Tuning a minibinder against a DUF1858 protein

The target is a DUF1858 domain-containing protein from Chloroflexota: MKDEIVAHSLPTSDMTVAEVLEYWPETVSVFQDFKTACVGCVMAPFDTMSDVARIYQLELSEIIEALHRAVKMADQDGGPATD

The starting design is a 68-residue minibinder: SSPRLQAIERPLYRKFKAYAIKLIRKDLAANGLDGLVSDDEIDAMADEIMAENRPHVRVNAEKELAAQ

Predicted starting complex, target first:
């Protein structure tokens, strides 16, 4: 039996903006798409994703799911084969 | 705002401003400008950053107040 290896999971609501961007640089586009100023923000080390949702009046589940999609797409080069 | 909220906000403001000053000095050094911008000017730049980020201080303070 192999033990489940706890890899870097997906972004969570308790992670700071700085941590999310450090571990998954590909998530930059999500912060931009949601019209946040988080990329390059002085507050990035202090704001959790929960805080971002409150500050920018976003649905937390919506931005978390978008972060997860960006991470999963970066793990999958090109996705399914064409045709 | 309430006196209890203000009491939480003040140390958070100082904490975040200290970090803003650190970033300003790092940026000035990276551009070869360290020593060319006074401490008073850096302090004013940090206060401008803090003014732009007022909602962040408030949300953090409200979260801390709710946890008491």
């Amino acid at each position: 039996m192999k033990d489940e290896i706890v890899a870097h999971s997906l972004p969570t609501s308790d992670m700071t903006v700085a941590e999310v961007l450090e571990y998954w640089p590909e998530t930059v586009s999500v912060f931009q798409d949601f019209k946040t100023a988080c990329v390059g923000c002085v507050m990035a080390p202090f704001d959790t994703m929960s805080d971002v949702a409150r500050i920018y009046q976003l649905e937390l589940s919506e931005i978390i799911e978008a972060l997860h999609r960006a991470v999963k797409m970066a793990d999958q080069d090109g996705g399914p084969a064409t045709d | 705002s309430s006196p209890r909220l203000q009491a939480i906000e003040r140390p958070l403001y100082r904490k975040f401003k200290a970090y803003a000053i650190k970033l300003i000095r790092k940026d000035l050094a990276a551009n070869g400008l360290d020593g060319l911008v006074s401490d008073d000017e850096i302090d004013a730049m940090a206060d401008e950053i803090m003014a732009e980020n007022r909602p962040h201080v408030r949300v953090n303070a409200e979260k801390e107040l709710a946890a008491q």

Every structure and effect described here is computed, and none comes from a binding measurement.

The target site combines a hydrophobic patch, V42, M43, P45 and F46, with neighbouring D47, D51, R54, I55 and Y56. The binder's first helix lays K15, F16, Y19 and L23 on the patch. Its second helix adds I49 and N53 there, then reaches the neighbouring residues with H56, V59, N60 and K63. Each mutant is made from, and compared with, the best design so far, called the template. All substitutions are in the binder.

Versus the template, F16Y/L23I is probably a much weaker binder. F16 normally rests on target M43 and F46, and L23 on target V42. The mutant has no reliable docked model, so neither the added hydroxyl nor the branched isoleucine can be singled out.

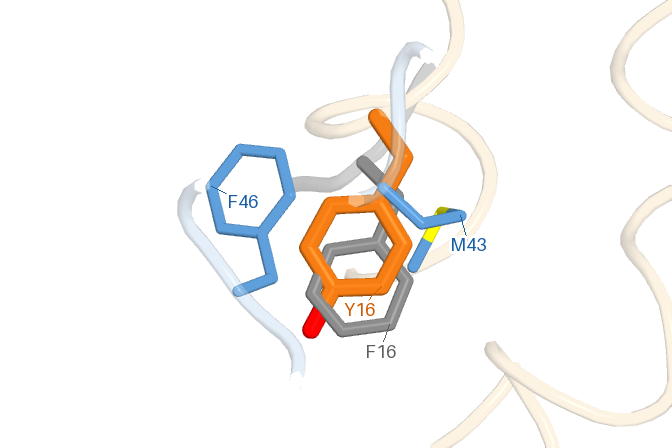
F16Y near target M43 and F46, with the old side chain gray, the new one orange and target residues blue. These views use one predicted model apiece and draw its polar contacts as dashes; the text follows the consensus of the predictions, so the two can differ.

V57I yields a binder expected to grip the target about as firmly as the template does. Neither side chain makes lasting contact with the target, so the extra carbon apparently matters little. The template is unchanged.

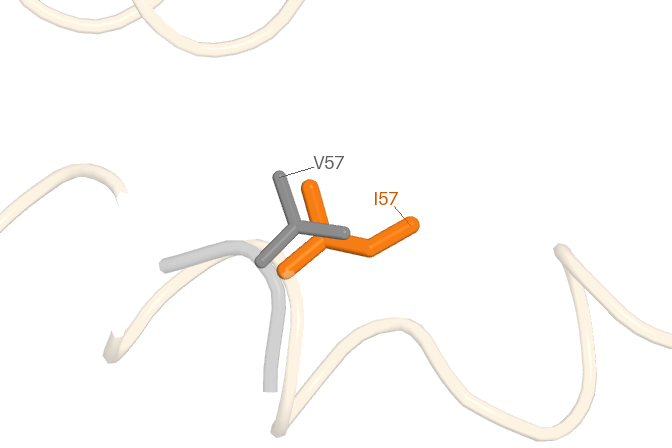
V57I, with no target residue near enough to draw.

F16H/Y19V/K63Y is predicted to reduce affinity sharply. It replaces two aromatic rings on the hydrophobic patch, including Y19, which spans target V42, P45 and F46. It also removes the charge that pairs K63 with target D51. No convincing complex emerges, and any of these changes could be responsible.

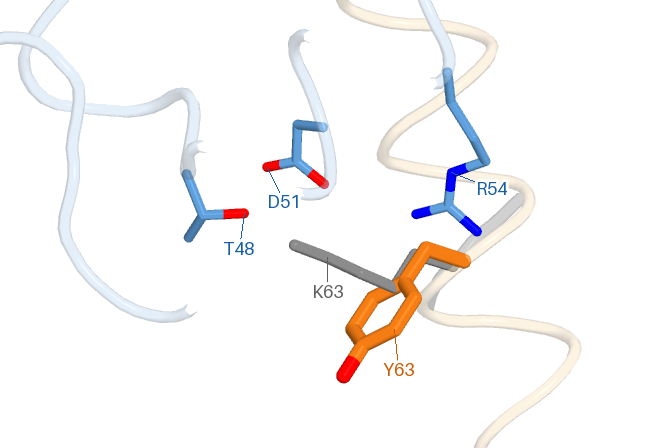
K63Y, overlaid on the template's pose, near target T48, D51 and R54.

As a variant of the template, P11A/P55I/V57I is modelled as a stronger binder. Binder P55 only grazes target I55, whereas the new isoleucine packs against it. Positions 11 and 57 stay clear of the target. The added hydrophobic contact may help, as may removing two prolines from helices, but neither is tested alone. This mutant becomes the template.

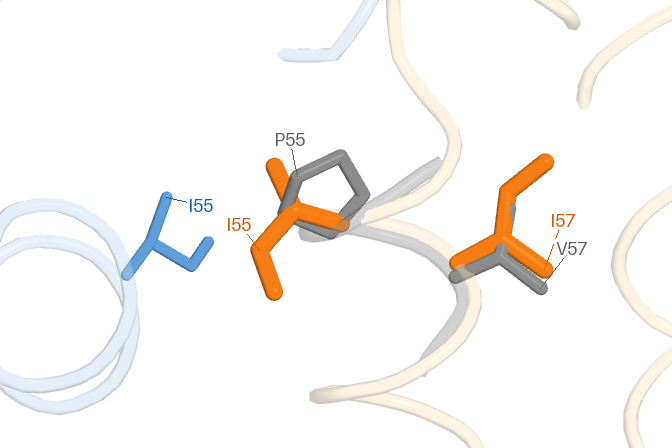
P55I and V57I, with target I55.

The likely effect of E62R is that binding gets much weaker. In the template, E62 forms a salt bridge with target R54, while arginine finds no stable partner. Losing the bridge and placing like charges near each other plausibly explains the result.

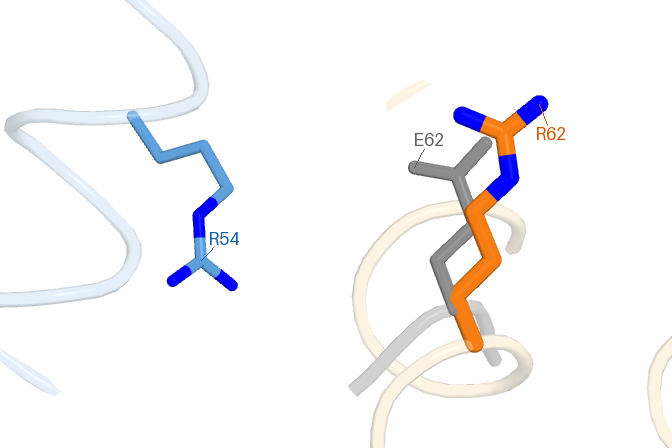
E62R beside target R54.

Versus the template, L23P is probably the weaker binder. Position 23 loses its contact with target V42, K15 leaves target F46, and Y19 leaves target V42 and P45. Proline cannot donate a backbone hydrogen bond, so these wider losses suggest a distorted first helix.

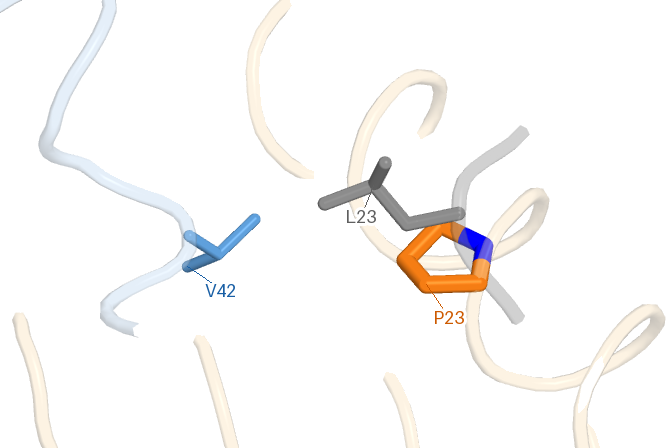
L23P beside target V42.

A46G/A51E yields a binder predicted to grip the target more firmly. Both positions lie in the second helix, and neither touches the target consistently before or after, so the contacts offer no explanation. Both substitutions enter the template.

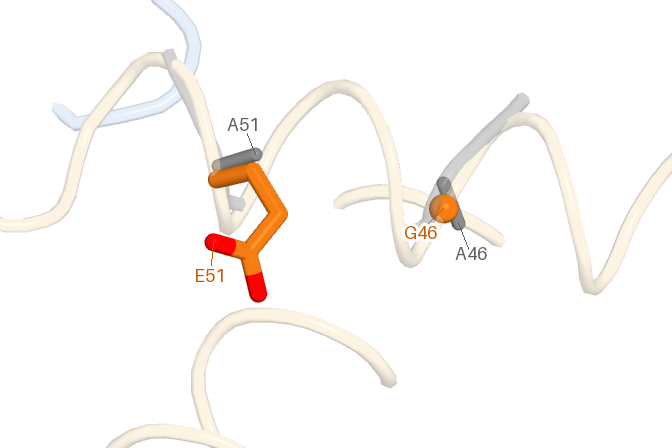
A46G and A51E, with no target residue near enough to draw.

K15L/I55A/E62A is predicted to reduce affinity greatly. Leucine does not keep K15's contact with target F46, alanine at 55 only brushes target I55, and alanine at 62 cannot pair with target R54. Three interactions fade together, leaving the share of each unknown.

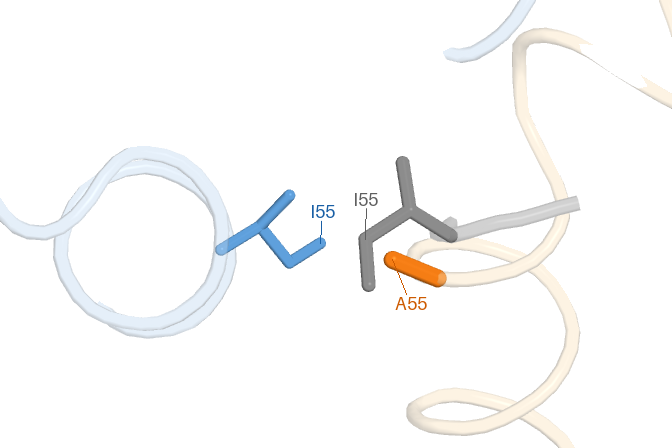
Binder substitution I55A opposite target I55.

As a variant of the template, Y19W/L23V/M50F is modelled as a far weaker binder. All three positions lie near target V42, although M50 hardly reaches it. Two larger rings and a shorter aliphatic side chain might spoil the fit, but there is no trustworthy bound structure to check.

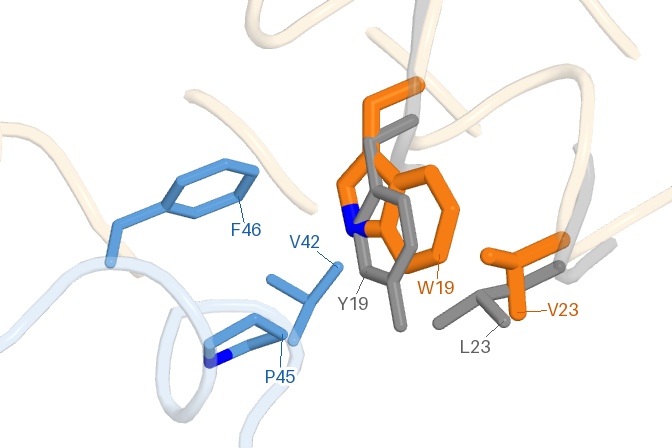
Y19W and L23V, overlaid on the template's pose, near target V42, P45 and F46.

The likely effect of F16V is that binding gets much weaker. Valine still touches target M43 and F46 and adds V42. Elsewhere, binder H56 gains target Y56 and binder I57 gains target M43, while the two I55 residues part. The interface seems to shift around the smaller side chain, and the new contacts apparently cannot replace a broad ring.

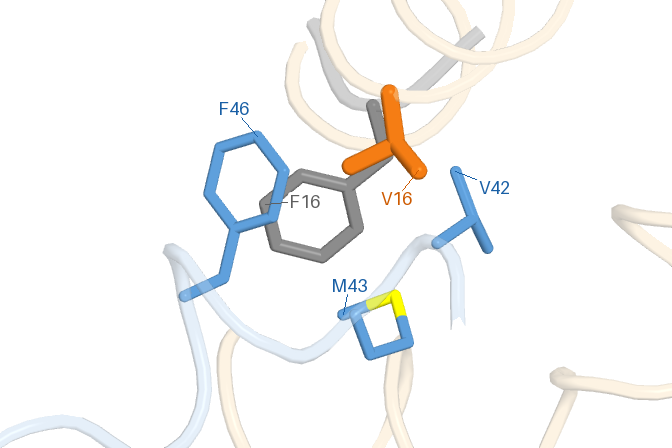
F16V among target V42, M43 and F46.

Versus the template, V59A is probably a much weaker binder. Valine packs against target D51, R54 and I55, whereas alanine reaches only I55. The salt bridge from E62 to target R54 also disappears, though binder H56 gains packing and a hydrogen bond with target Y56. Valine may both fill space and help position the target's arginine.

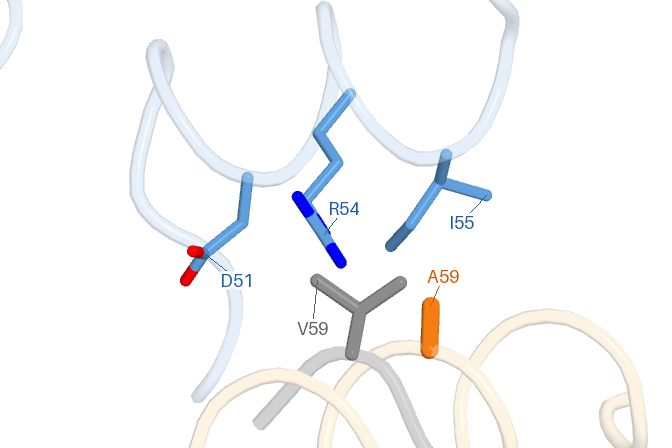
V59A beside target D51, R54 and I55.

F16Y/Y19Q/A20L yields a binder expected to grip far less firmly. It makes both main contacts with the hydrophobic patch more polar and enlarges A20, which just skims target V42. The mutant does not dock convincingly. As with the earlier F16Y mutant, the accompanying substitutions prevent a verdict on tyrosine itself.

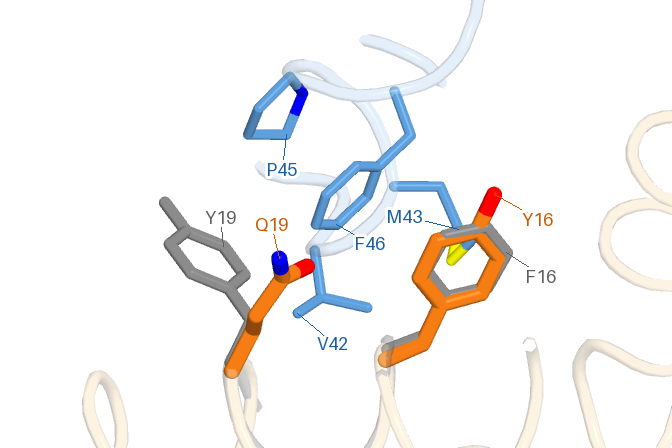
Y19Q and F16Y, overlaid on the template's pose, near target V42, M43, P45 and F46.

N60H is predicted to enhance affinity greatly. Asparagine hydrogen-bonds to target D47, and histidine keeps that bond while also packing against target F46. A ring with polar nitrogens seems well suited to a spot between a carboxylate and an aromatic side chain. Binder H56 stops packing on target D47, and V59 on target D51, evidently an affordable trade. N60H joins the template.

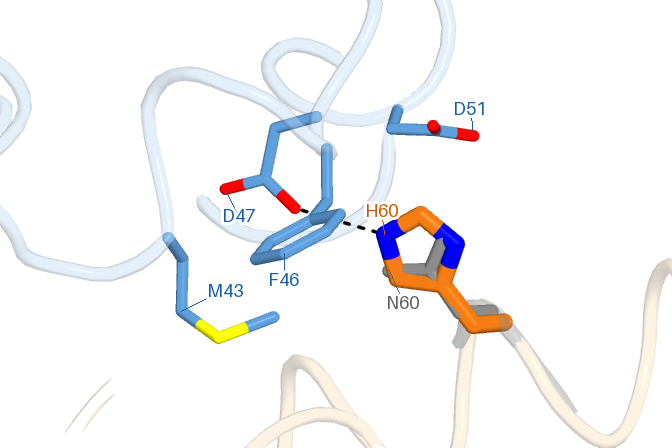
N60H among target M43, F46, D47 and D51.

As a variant of the template, A20Y is modelled as a much weaker binder. Tyrosine packs on target V42, which alanine scarcely reaches, and K63 gains packing with target D51. These gains do not explain the result, though the ring may be awkward to accommodate.

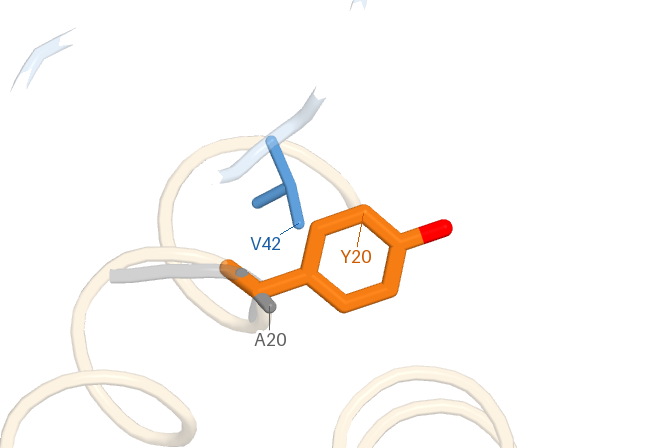
A20Y beside target V42.

The likely effect of H56L/V59D/H60P is that binding gets far weaker. Both histidines that hydrogen-bond to target D47 are removed, a charge replaces the valine lying against target R54 and I55, and proline enters the helix. No dependable complex is found to distinguish these liabilities.

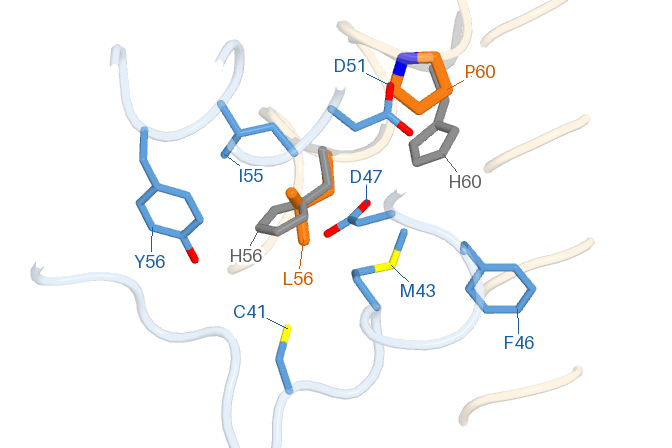
H56L and H60P, overlaid on the template's pose, near target residues including M43, F46, D47 and I55.

Versus the template, A20I/L23K/I49M is probably about as good a binder. Isoleucine at 20 now packs on target V42, and methionine preserves the contact from 49. Lysine gives up what is by now a marginal contact at 23, and Y19 also leaves that valine. Gains and losses may cancel, and the template stays.

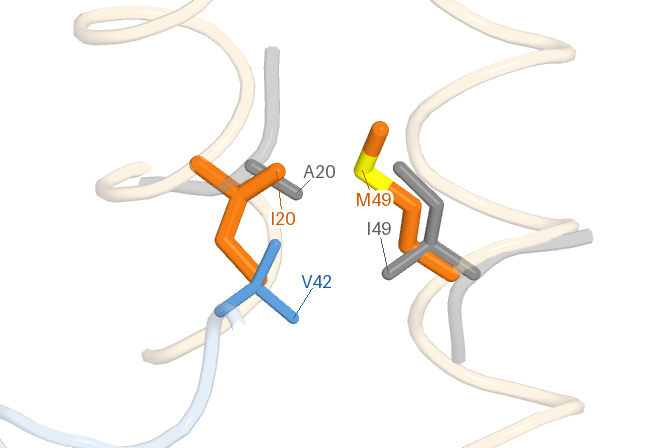
I49M and A20I around target V42.

A20E/E62W yields a binder predicted to grip much less firmly. It puts a carboxylate near hydrophobic target V42 and removes the one paired with target R54. Either could be costly, and the mutant has no credible bound arrangement to examine.

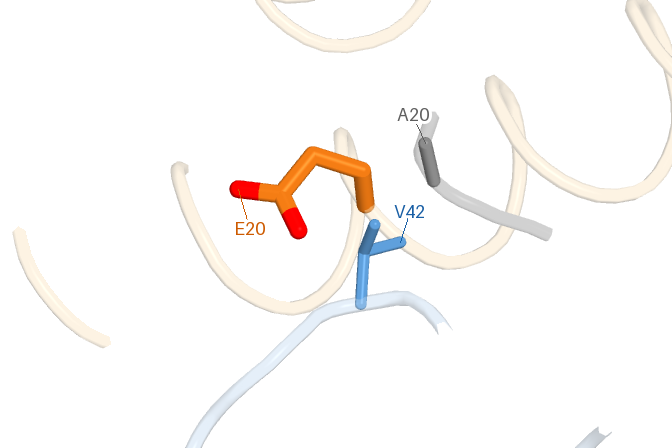
A20E beside target V42.

A20T/H56S is predicted to reduce affinity steeply. Threonine skims target V42 as alanine does, and serine keeps histidine's contacts with target M43 and I55 and its hydrogen bond to target D47. With the partners unchanged, the cause is unclear. Serine may cover less surface, or threonine may suit its position poorly.

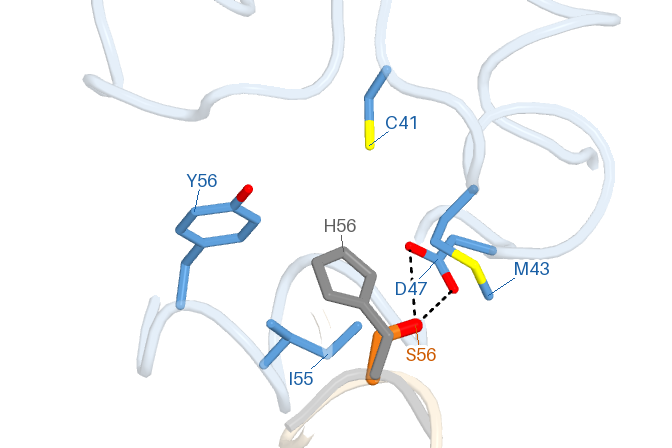
H56S among target C41, M43, D47, I55 and Y56.

As a variant of the template, F16I is modelled as a weaker binder. Isoleucine retains target M43 and F46, while binder I57 gains target M43 and K63 packs on target D51. Together with F16V, this suggests that a branched aliphatic side chain fits here less well than phenylalanine's flat ring.

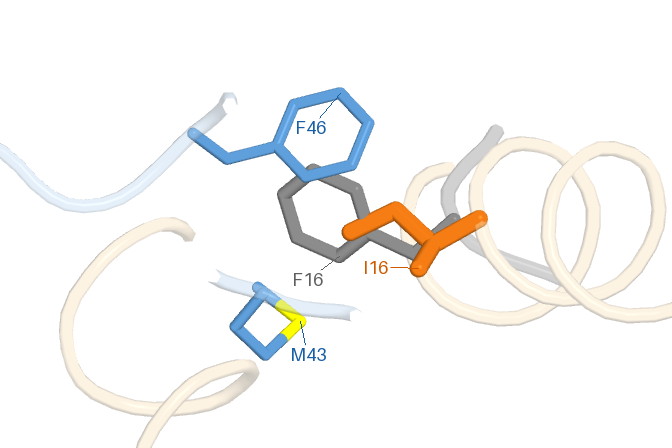
F16I against target M43 and F46.

The best design carries P11A/A46G/A51E/P55I/V57I/N60H. Its interface is modelled with confidence, and it is predicted to bind far better than the starting design: SSPRLQAIERALYRKFKAYAIKLIRKDLAANGLDGLVSDDEIDAMGDEIMEENRIHIRVHAEKELAAQ

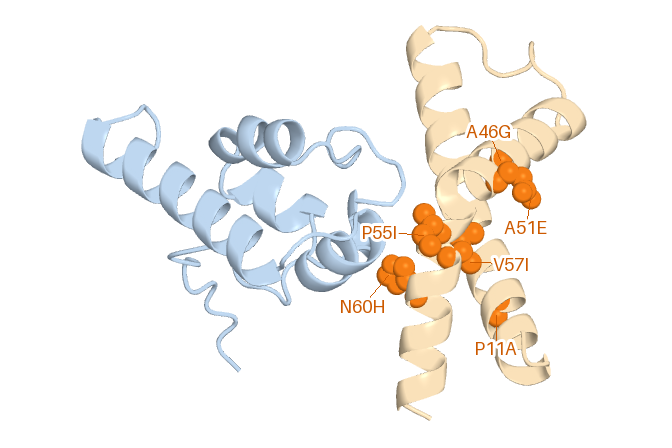
The final complex, with the target pale blue, the binder pale orange and side chains that differ from the start as orange spheres.

Against this target, the predictions favor aromatic cover for the hydrophobic patch. Phenylalanine is preferred at binder position 16, over target M43 and F46. Y19 spans target V42, P45 and F46, though it is only ever changed alongside other residues. Binder K15, I49 and N53 complete the cover.

Further along the site, they favor histidine at binder position 60, where one side chain hydrogen-bonds to target D47 and packs on target F46, with H56 supplying a second bond to that aspartate. The best design meets target I55 with branched hydrophobic side chains at 55 and 59. It also matches the target's charges, with E62 opposite R54 and K63 opposite D51, although only the first pairing is tested alone.

The predictions argue against shrinking binder positions 16 or 59, reversing the charge at 62, and placing proline at 23 or tyrosine at 20. Extra contacts alone are no guarantee of improvement, since the favored side chains appear to match both the shape and the chemistry of the surface they meet.